Minibinder design against a Nostocales 29.5 kDa protein

A phenylalanine stands out at this site, an aromatic ring on a target strand among lysines, arginines and glutamates. The target is a 29.5 kDa protein from Nostocales, and the sequence shown may be one domain of it.

Target: MGDDPKTSAPSNIATNSTIFDTTQIAEARSFFQKRWQPPSGLTQTLEYSLTVDVDGSIARILPLNKPAREFIDNTGIPAIGKPFVSGNKSGQNIRIRVVFSPDGKVKTFSESE

Starting binder, 93 residues: MLKLENLKPDQAFVLEHKGVSFDIYRDEDGIVYFVFRDLEKDVEFKRSVPYSKKYLKKNAFKRLEEFKKVFKKYLSEKELKEVYNYFKKKLNQ

Predicted starting complex, target first:
Amino acid sequence: MGDDPKTSAPSNIATNSTIFDTTQIAEARSFFQKRWQPPSGLTQTLEYSLTVDVDGSIARILPLNKPAREFIDNTGIPAIGKPFVSGNKSGQNIRIRVVFSPDGKVKTFSESE
Amino acid sequence: MLKLENLKPDQAFVLEHKGVSFDIYRDEDGIVYFVFRDLEKDVEFKRSVPYSKKYLKKNAFKRLEEFKKVFKKYLSEKELKEVYNYFKKKLNQ
């Protein structure tokens, strides 16, 4: 059983990164794929770790390499607090790894430790 | 708790210790990436291979041995040993 076993209980869950919602991962990929236009001459990927609140808004943006720091304005990443994906049913925020490639492709991954 | 052997498409297994990260992510096209990164030093070592559930763990250990060789010039002997041992332990879980 890979699903959350809770039924009919009121939500009082402290936030935790142990539950993944594949819908939000696909929505994030679609959101960025529609917007990503690589700057001319880009040779490296831009990588970010995004913390996404349960309501689908961005809580934190962490650039993971130098091109990510330099070209953040080209990515279309919304401002902190702006919704960009649907809310998730788990009641917990998630972390989404986003990779913007020079060839125009965007990849998204759920992060887990 | 995610175990490396259960890595799914569009999922990233993320380890971090003392400012060094070891990320293993599998894309929807059947490629797995192994990335070591130190943000403070602006250093990155990245490799990719076709995904194989059978060989995923062996490939991760191979990349960890390569990391040790590559990061000798960026980390002290003590730091490298501590980070290497931490990642090795986590891969064995």

All structures and binding outcomes here are computed, not measured. The binder's first strand pairs with the target's Ser110 and Ser112 through backbone hydrogen bonds, and its second strand lies against that ring, Phe109. Each step mutates the running best and is compared with it.

Step 1. R47K, in the binder's fourth strand, is predicted to bind about as well as the starting design. Neither arginine nor lysine makes lasting contact with the target, and the swap preserves the positive charge. The starting design remains the running best.

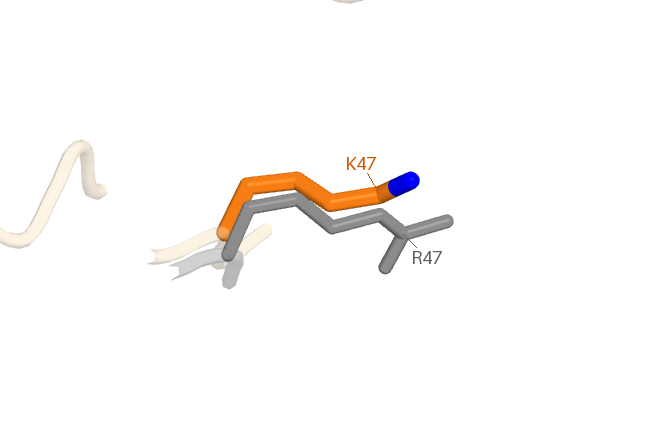
R47K, with no target residue near enough to draw; close-ups show old side chains in gray, new ones in orange and target residues in blue. Here and below, any dashes link polar atoms that lie close in one sampled model; a bond that most other predictions lack is treated as absent in the text.

Step 2. With D10E in the first strand and R26E in the second, the binder is predicted to bind far worse. Position 10 keeps its backbone hydrogen bond with target Ser110 but loses its salt bridge to target Arg29. Position 26 only grazes target Phe109 either way, and binder Tyr33 loses its hydrogen bond to target Lys107. The two mutations' effects cannot be separated, and both are dropped.

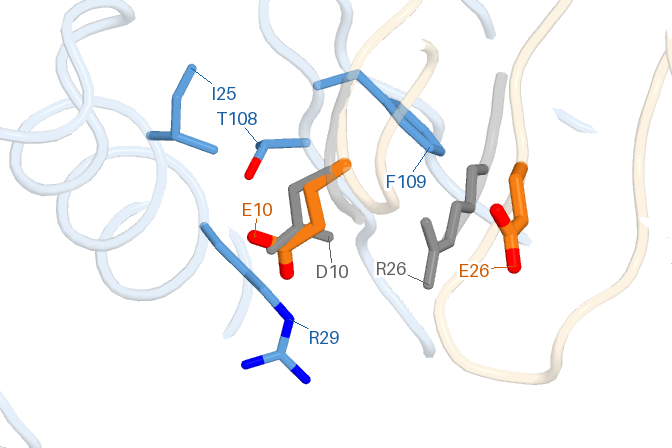
D10E and R26E, with target Ile25, Arg29, Thr108 and Phe109.

Step 3. D10I is predicted to bind far worse and is discarded. Asp10 bridges to target Arg29 and pairs with the backbone of target Ser110, whereas the isoleucine variant has no reliably modelled position on the target. A branched, hydrophobic side chain may fit poorly at this end of the strand pairing.

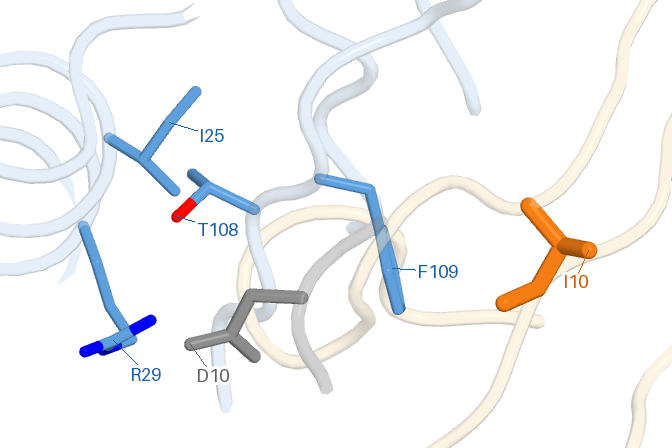
D10I laid onto the earlier design's pose, with target Ile25, Arg29, Thr108 and Phe109.

Step 4. The fourth-strand mutation E44L yields a design predicted to bind much worse, so it is not kept. Glu44 only brushes target Asn65, and leucine finds no consistent partner. So small a change in contacts does not explain so large a loss.

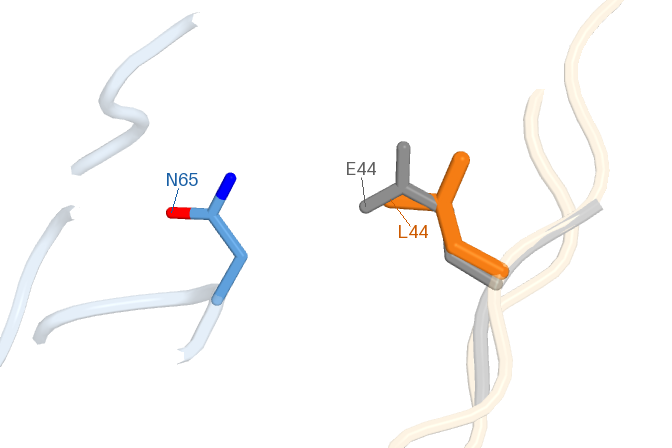
E44L, with target Asn65.

Step 5. F13L, in the first strand, is predicted to bind better. Phenylalanine only skims target Ser112 and Glu113, while leucine packs against Glu113. The smaller side chain probably settles more easily against the end of the target chain. This design becomes the running best.

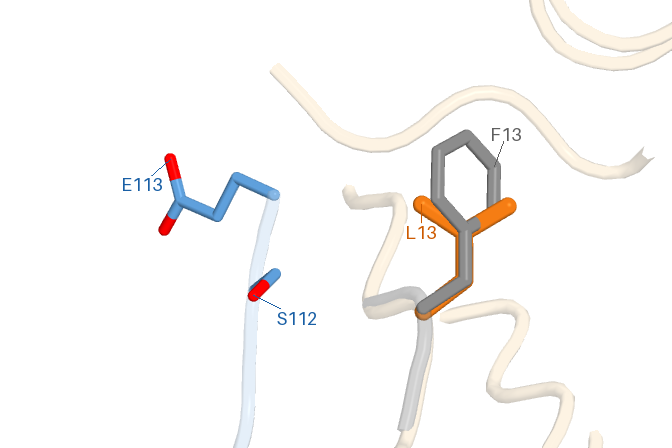
F13L, with target Ser112 and Glu113.

Step 6. K46L, in the fourth strand, leaves predicted binding about the same. The lysine's salt bridge to target Glu47 gives way to a faint leucine contact, which suggests that this charge pair contributes little overall. Lys46 stays.

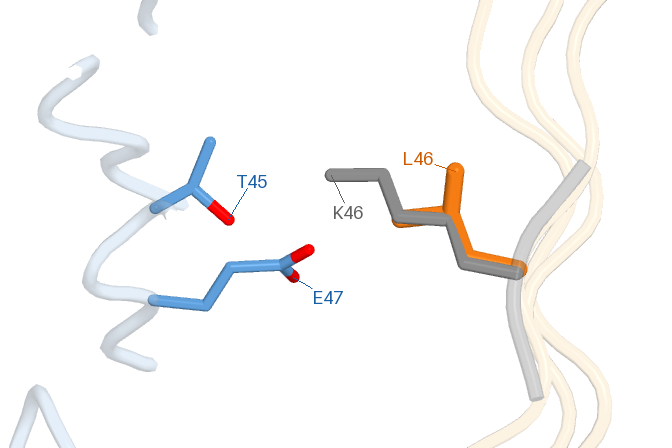
K46L, with target Thr45 and Glu47.

Step 7. With D27N in the second strand, the design is predicted to bind far worse. Asp27 packs against target Lys107 and Phe109 and forms a salt bridge with the lysine; asparagine hardly reaches Lys107. Binder Asp10, Asp29 and Tyr33 also lose their bonds to target Arg29, Lys105 and Lys107, respectively, although binder Leu39 gains contact with target Leu62. Asparagine is nearly the same size as aspartate, so the missing charge is the likely cause. Asp27 is retained.

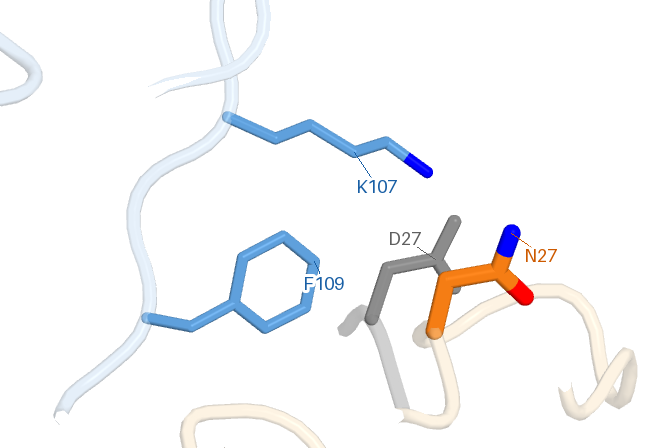
D27N, with target Lys107 and Phe109.

Step 8. A12E, in the first strand, is predicted to bind far worse and is set aside. Ala12 makes backbone hydrogen bonds with target Ser110 and Ser112 and rests against target Glu111. The variant cannot be placed with confidence. Glutamate may crowd the paired strands or be repelled by Glu111.

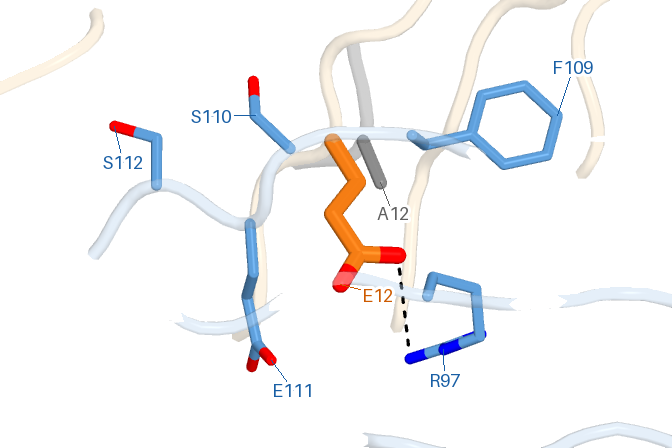
A12E, with target Arg97 and Phe109 through Ser112.

Step 9. Together, R26W and D27Q in the second strand are predicted to bind worse. Tryptophan, like arginine, only grazes target Phe109. Glutamine preserves the packing on target Lys107 and Phe109 but cannot form the salt bridge, and the changes elsewhere repeat those of step 7. This fits a need for charge at position 27, though R26W may contribute. Neither is carried forward.

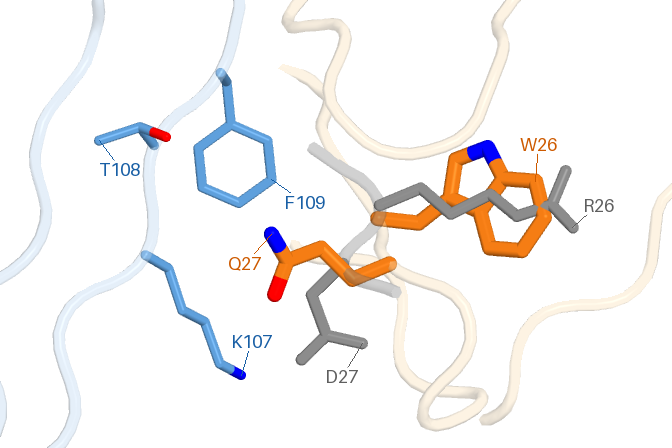
D27Q and R26W, with target Lys107, Thr108 and Phe109.

Step 10. Combining R26N with R37I, in the third strand, gives a design predicted to bind worse. Arg37 bridges to target Glu47 and both packs on target Leu64 and bonds to its backbone, though it sits near the like-charged target Arg97. Isoleucine retains only a light touch on Leu64, and Asn26 remains marginal at target Phe109. Despite some new contacts elsewhere, the bonds from binder Asp10 to target Arg29 and binder Tyr33 to target Lys107 disappear. Both mutations are dropped.

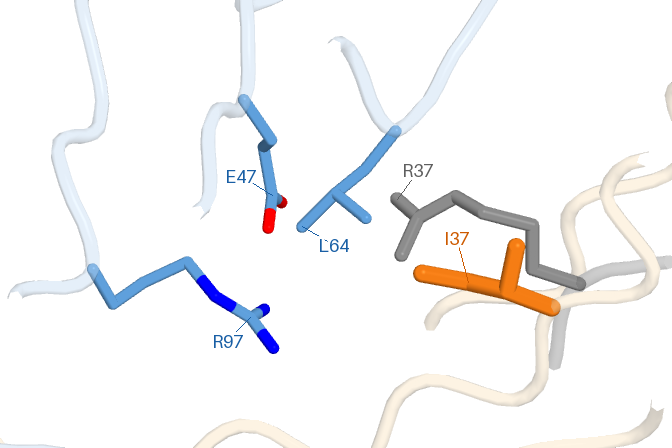
R37I, with target Glu47, Leu64 and Arg97.

Step 11. M1R, at the binder's N-terminus, paired with R37I is predicted to bind about as well as the running best, which stays. Either residue at position 1 just brushes target Glu113. Ile37 gives up the arginine's polar bonds but packs on target Leu64, and binder Asp23, Leu39 and Glu44 gain packing on target Arg97, Leu62 and Asn65. The bridge to target Arg29 goes again, but binder Tyr33 keeps its bond. The comparison points to R26N as the likelier problem in step 10.

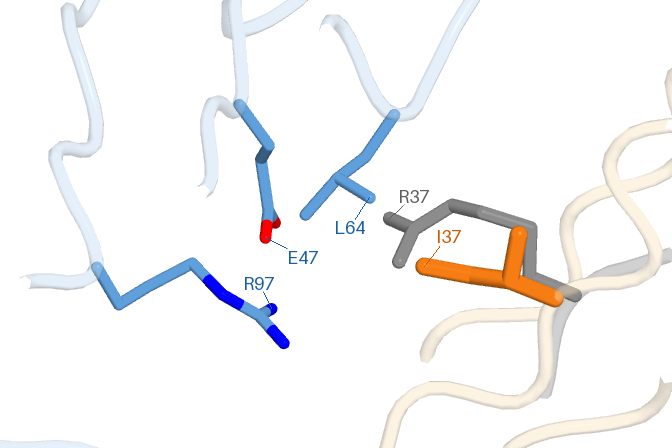
R37I, with target Glu47, Leu64 and Arg97.

Step 12. L39F, in a loop, and K46R together make no clear difference to predicted binding. Phenylalanine lies against target Leu64 as leucine does, and arginine preserves the bridge to target Glu47. Binder Asp10 gains packing on target Ile25, while binder Ala12 and Asp27 lose theirs on target Glu111 and Lys107. The pair is not adopted.

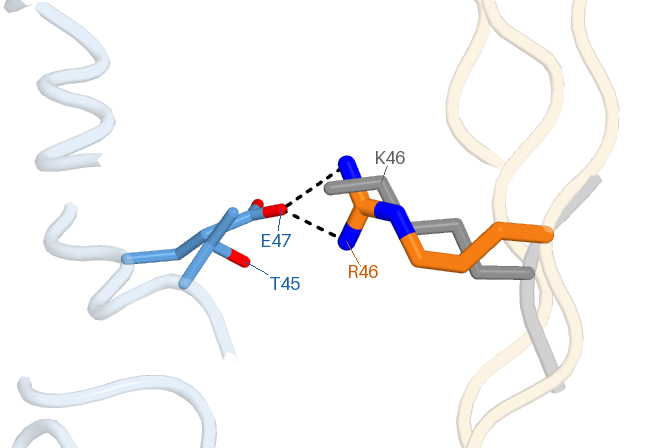
K46R, with target Thr45 and Glu47.

Step 13. A design with D23V in the second strand and D29E in the following loop is predicted to bind worse. Valine trades a salt bridge with target Arg97 for packing, and binder Tyr25 also comes to rest on that arginine. The longer Glu29 reaches target Lys107 as well as Lys105. Losing the acid at position 23 is a plausible cause, but neither mutation is tested alone, and neither is kept.

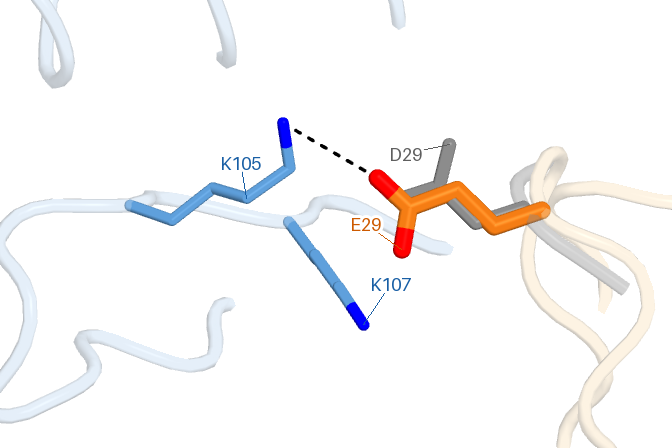
D29E, with target Lys105 and Lys107.

Step 14. L13M is predicted to bind much like the running best. Methionine gives up leucine's packing on target Glu113 and only skims target Ser112. That packing therefore seems dispensable, and the gain in step 5 may owe more to removing the rigid ring. Leu13 stays.

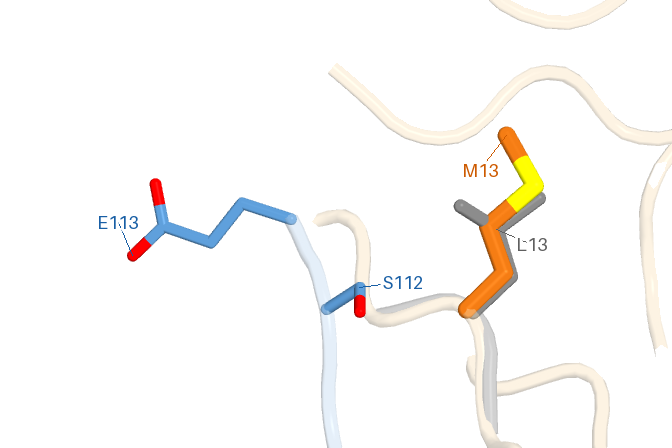
L13M, with target Ser112 and Glu113.

Step 15. E44F with K90R, in the binder's second helix, is predicted to bind better. Glu44 sits near the like-charged target Glu47, whereas phenylalanine packs against target Glu47, Leu64 and Asn65. Arg90 makes a faint contact with target Glu113 that lysine lacks. Binder Asp23, Asp29 and Leu39 gain contacts with target Arg97, Lys107 and Leu62, while binder Arg37 loses its polar bonds and Asp10 its salt bridge. Since leucine at position 44 also removes the charge yet fares poorly, the ring's broad packing is the more plausible benefit, though K90R may share the credit. Both mutations enter the running best.

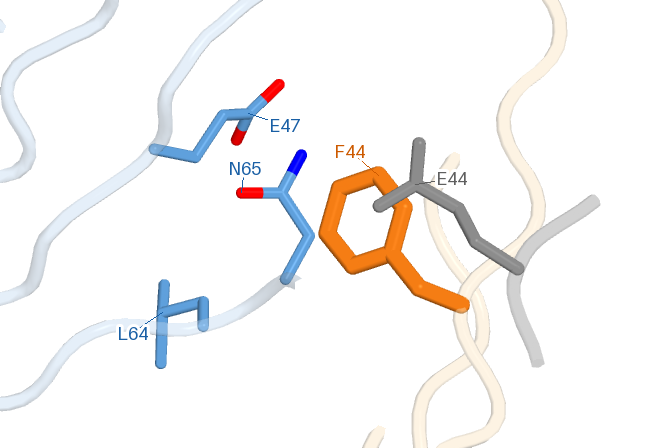
E44F, with target Glu47, Leu64 and Asn65.

Step 16. D10N and F61L, the latter in the first helix, are predicted to bind about the same as the running best. Asn10 keeps the backbone hydrogen bond with target Ser110, and position 61 has no lasting target contact with either side chain. With the bridge to target Arg29 already absent, a small polar residue appears sufficient at position 10. Neither mutation is kept.

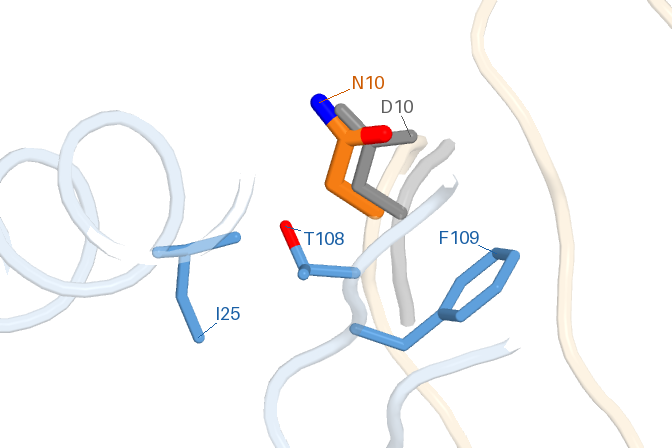
D10N, with target Ile25, Thr108 and Phe109.

Step 17. With D10I and the fourth-strand mutation D42V, the binder is predicted to bind far worse. Asp10 pairs with target Ser110 and Asp42 bridges to target Arg69, but the variant has no dependable modelled placement. D10I alone does the same in step 3, so this says little about D42V. Both are discarded.

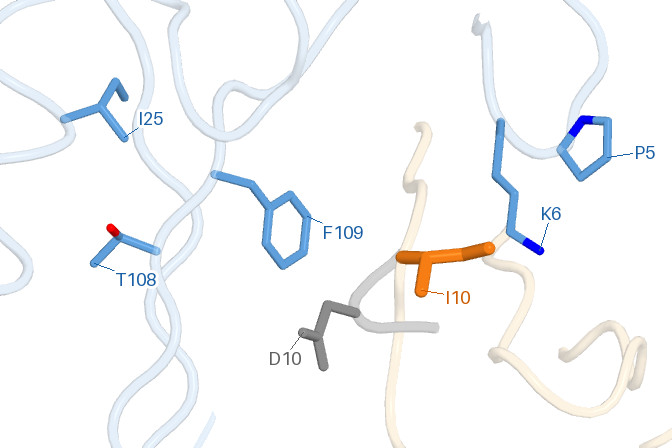
D10I, with target Pro5, Lys6, Ile25, Thr108 and Phe109.

Step 18. R37V brings no real change in predicted binding. Arg37 now only packs on target Leu64 and lies close to target Arg97. Valine loosens that packing but removes the like-charge pairing, and binder Lys46 gains packing on target Glu47, so the effects may cancel. The running best is unchanged.

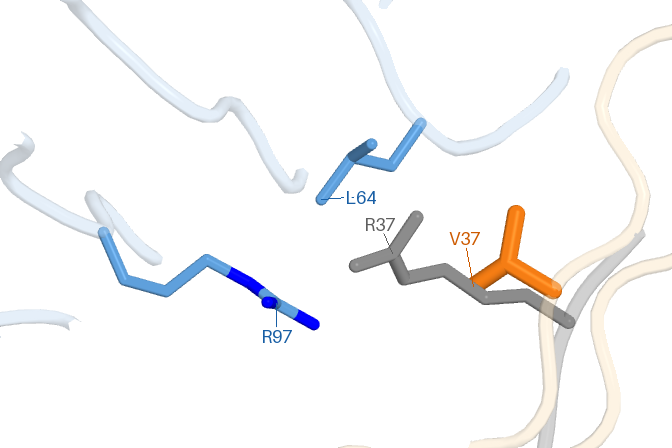
R37V, with target Leu64 and Arg97.

The best design overall is that of step 15, carrying F13L, E44F and K90R. It is predicted to bind far better than the starting design, with a confidently modelled interface.

Final binder: MLKLENLKPDQALVLEHKGVSFDIYRDEDGIVYFVFRDLEKDVFFKRSVPYSKKYLKKNAFKRLEEFKKVFKKYLSEKELKEVYNYFKKRLNQ

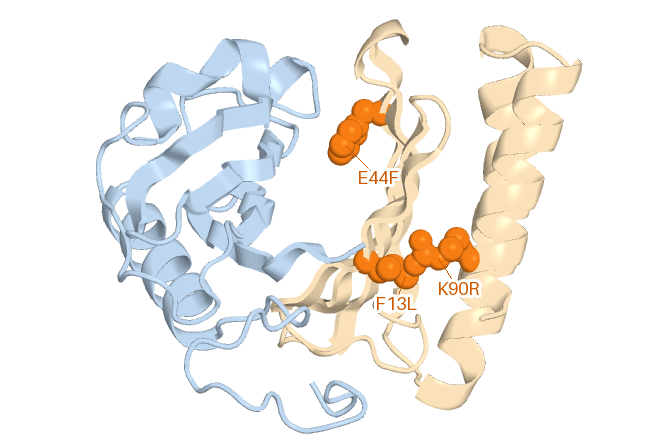
The final complex, with the target in pale blue, the binder in pale orange and side chains that differ from the start as orange spheres.

Against this target, the predictions favor a binder strand paired with target Ser110 and Ser112 through positions 10, 12 and 14. They favor aspartate or asparagine at position 10, a small alanine at 12, and leucine or methionine over phenylalanine at 13. Isoleucine at 10 and glutamate at 12 are best avoided.

The target's basic residues appear to want acids opposite them, most clearly binder Asp27 at Lys107 and more tentatively binder Asp23 at Arg97. Binder Asp29 and Asp42 also form salt bridges, and binder Tyr25 covers target Val99 and Phe109, though their individual value is untested. Every variant that loses the bond from binder Tyr33 to target Lys107 is predicted to bind worse. So is every variant replacing binder Arg26, always alongside another mutation.

Around target Leu64, the predictions favor hydrophobic packing from binder position 39 and an aromatic ring at 44, seen only together with Arg90; leucine at 44 is disfavored. Binder positions 37 and 46 can lose their positive charge, one at a time, at little predicted cost.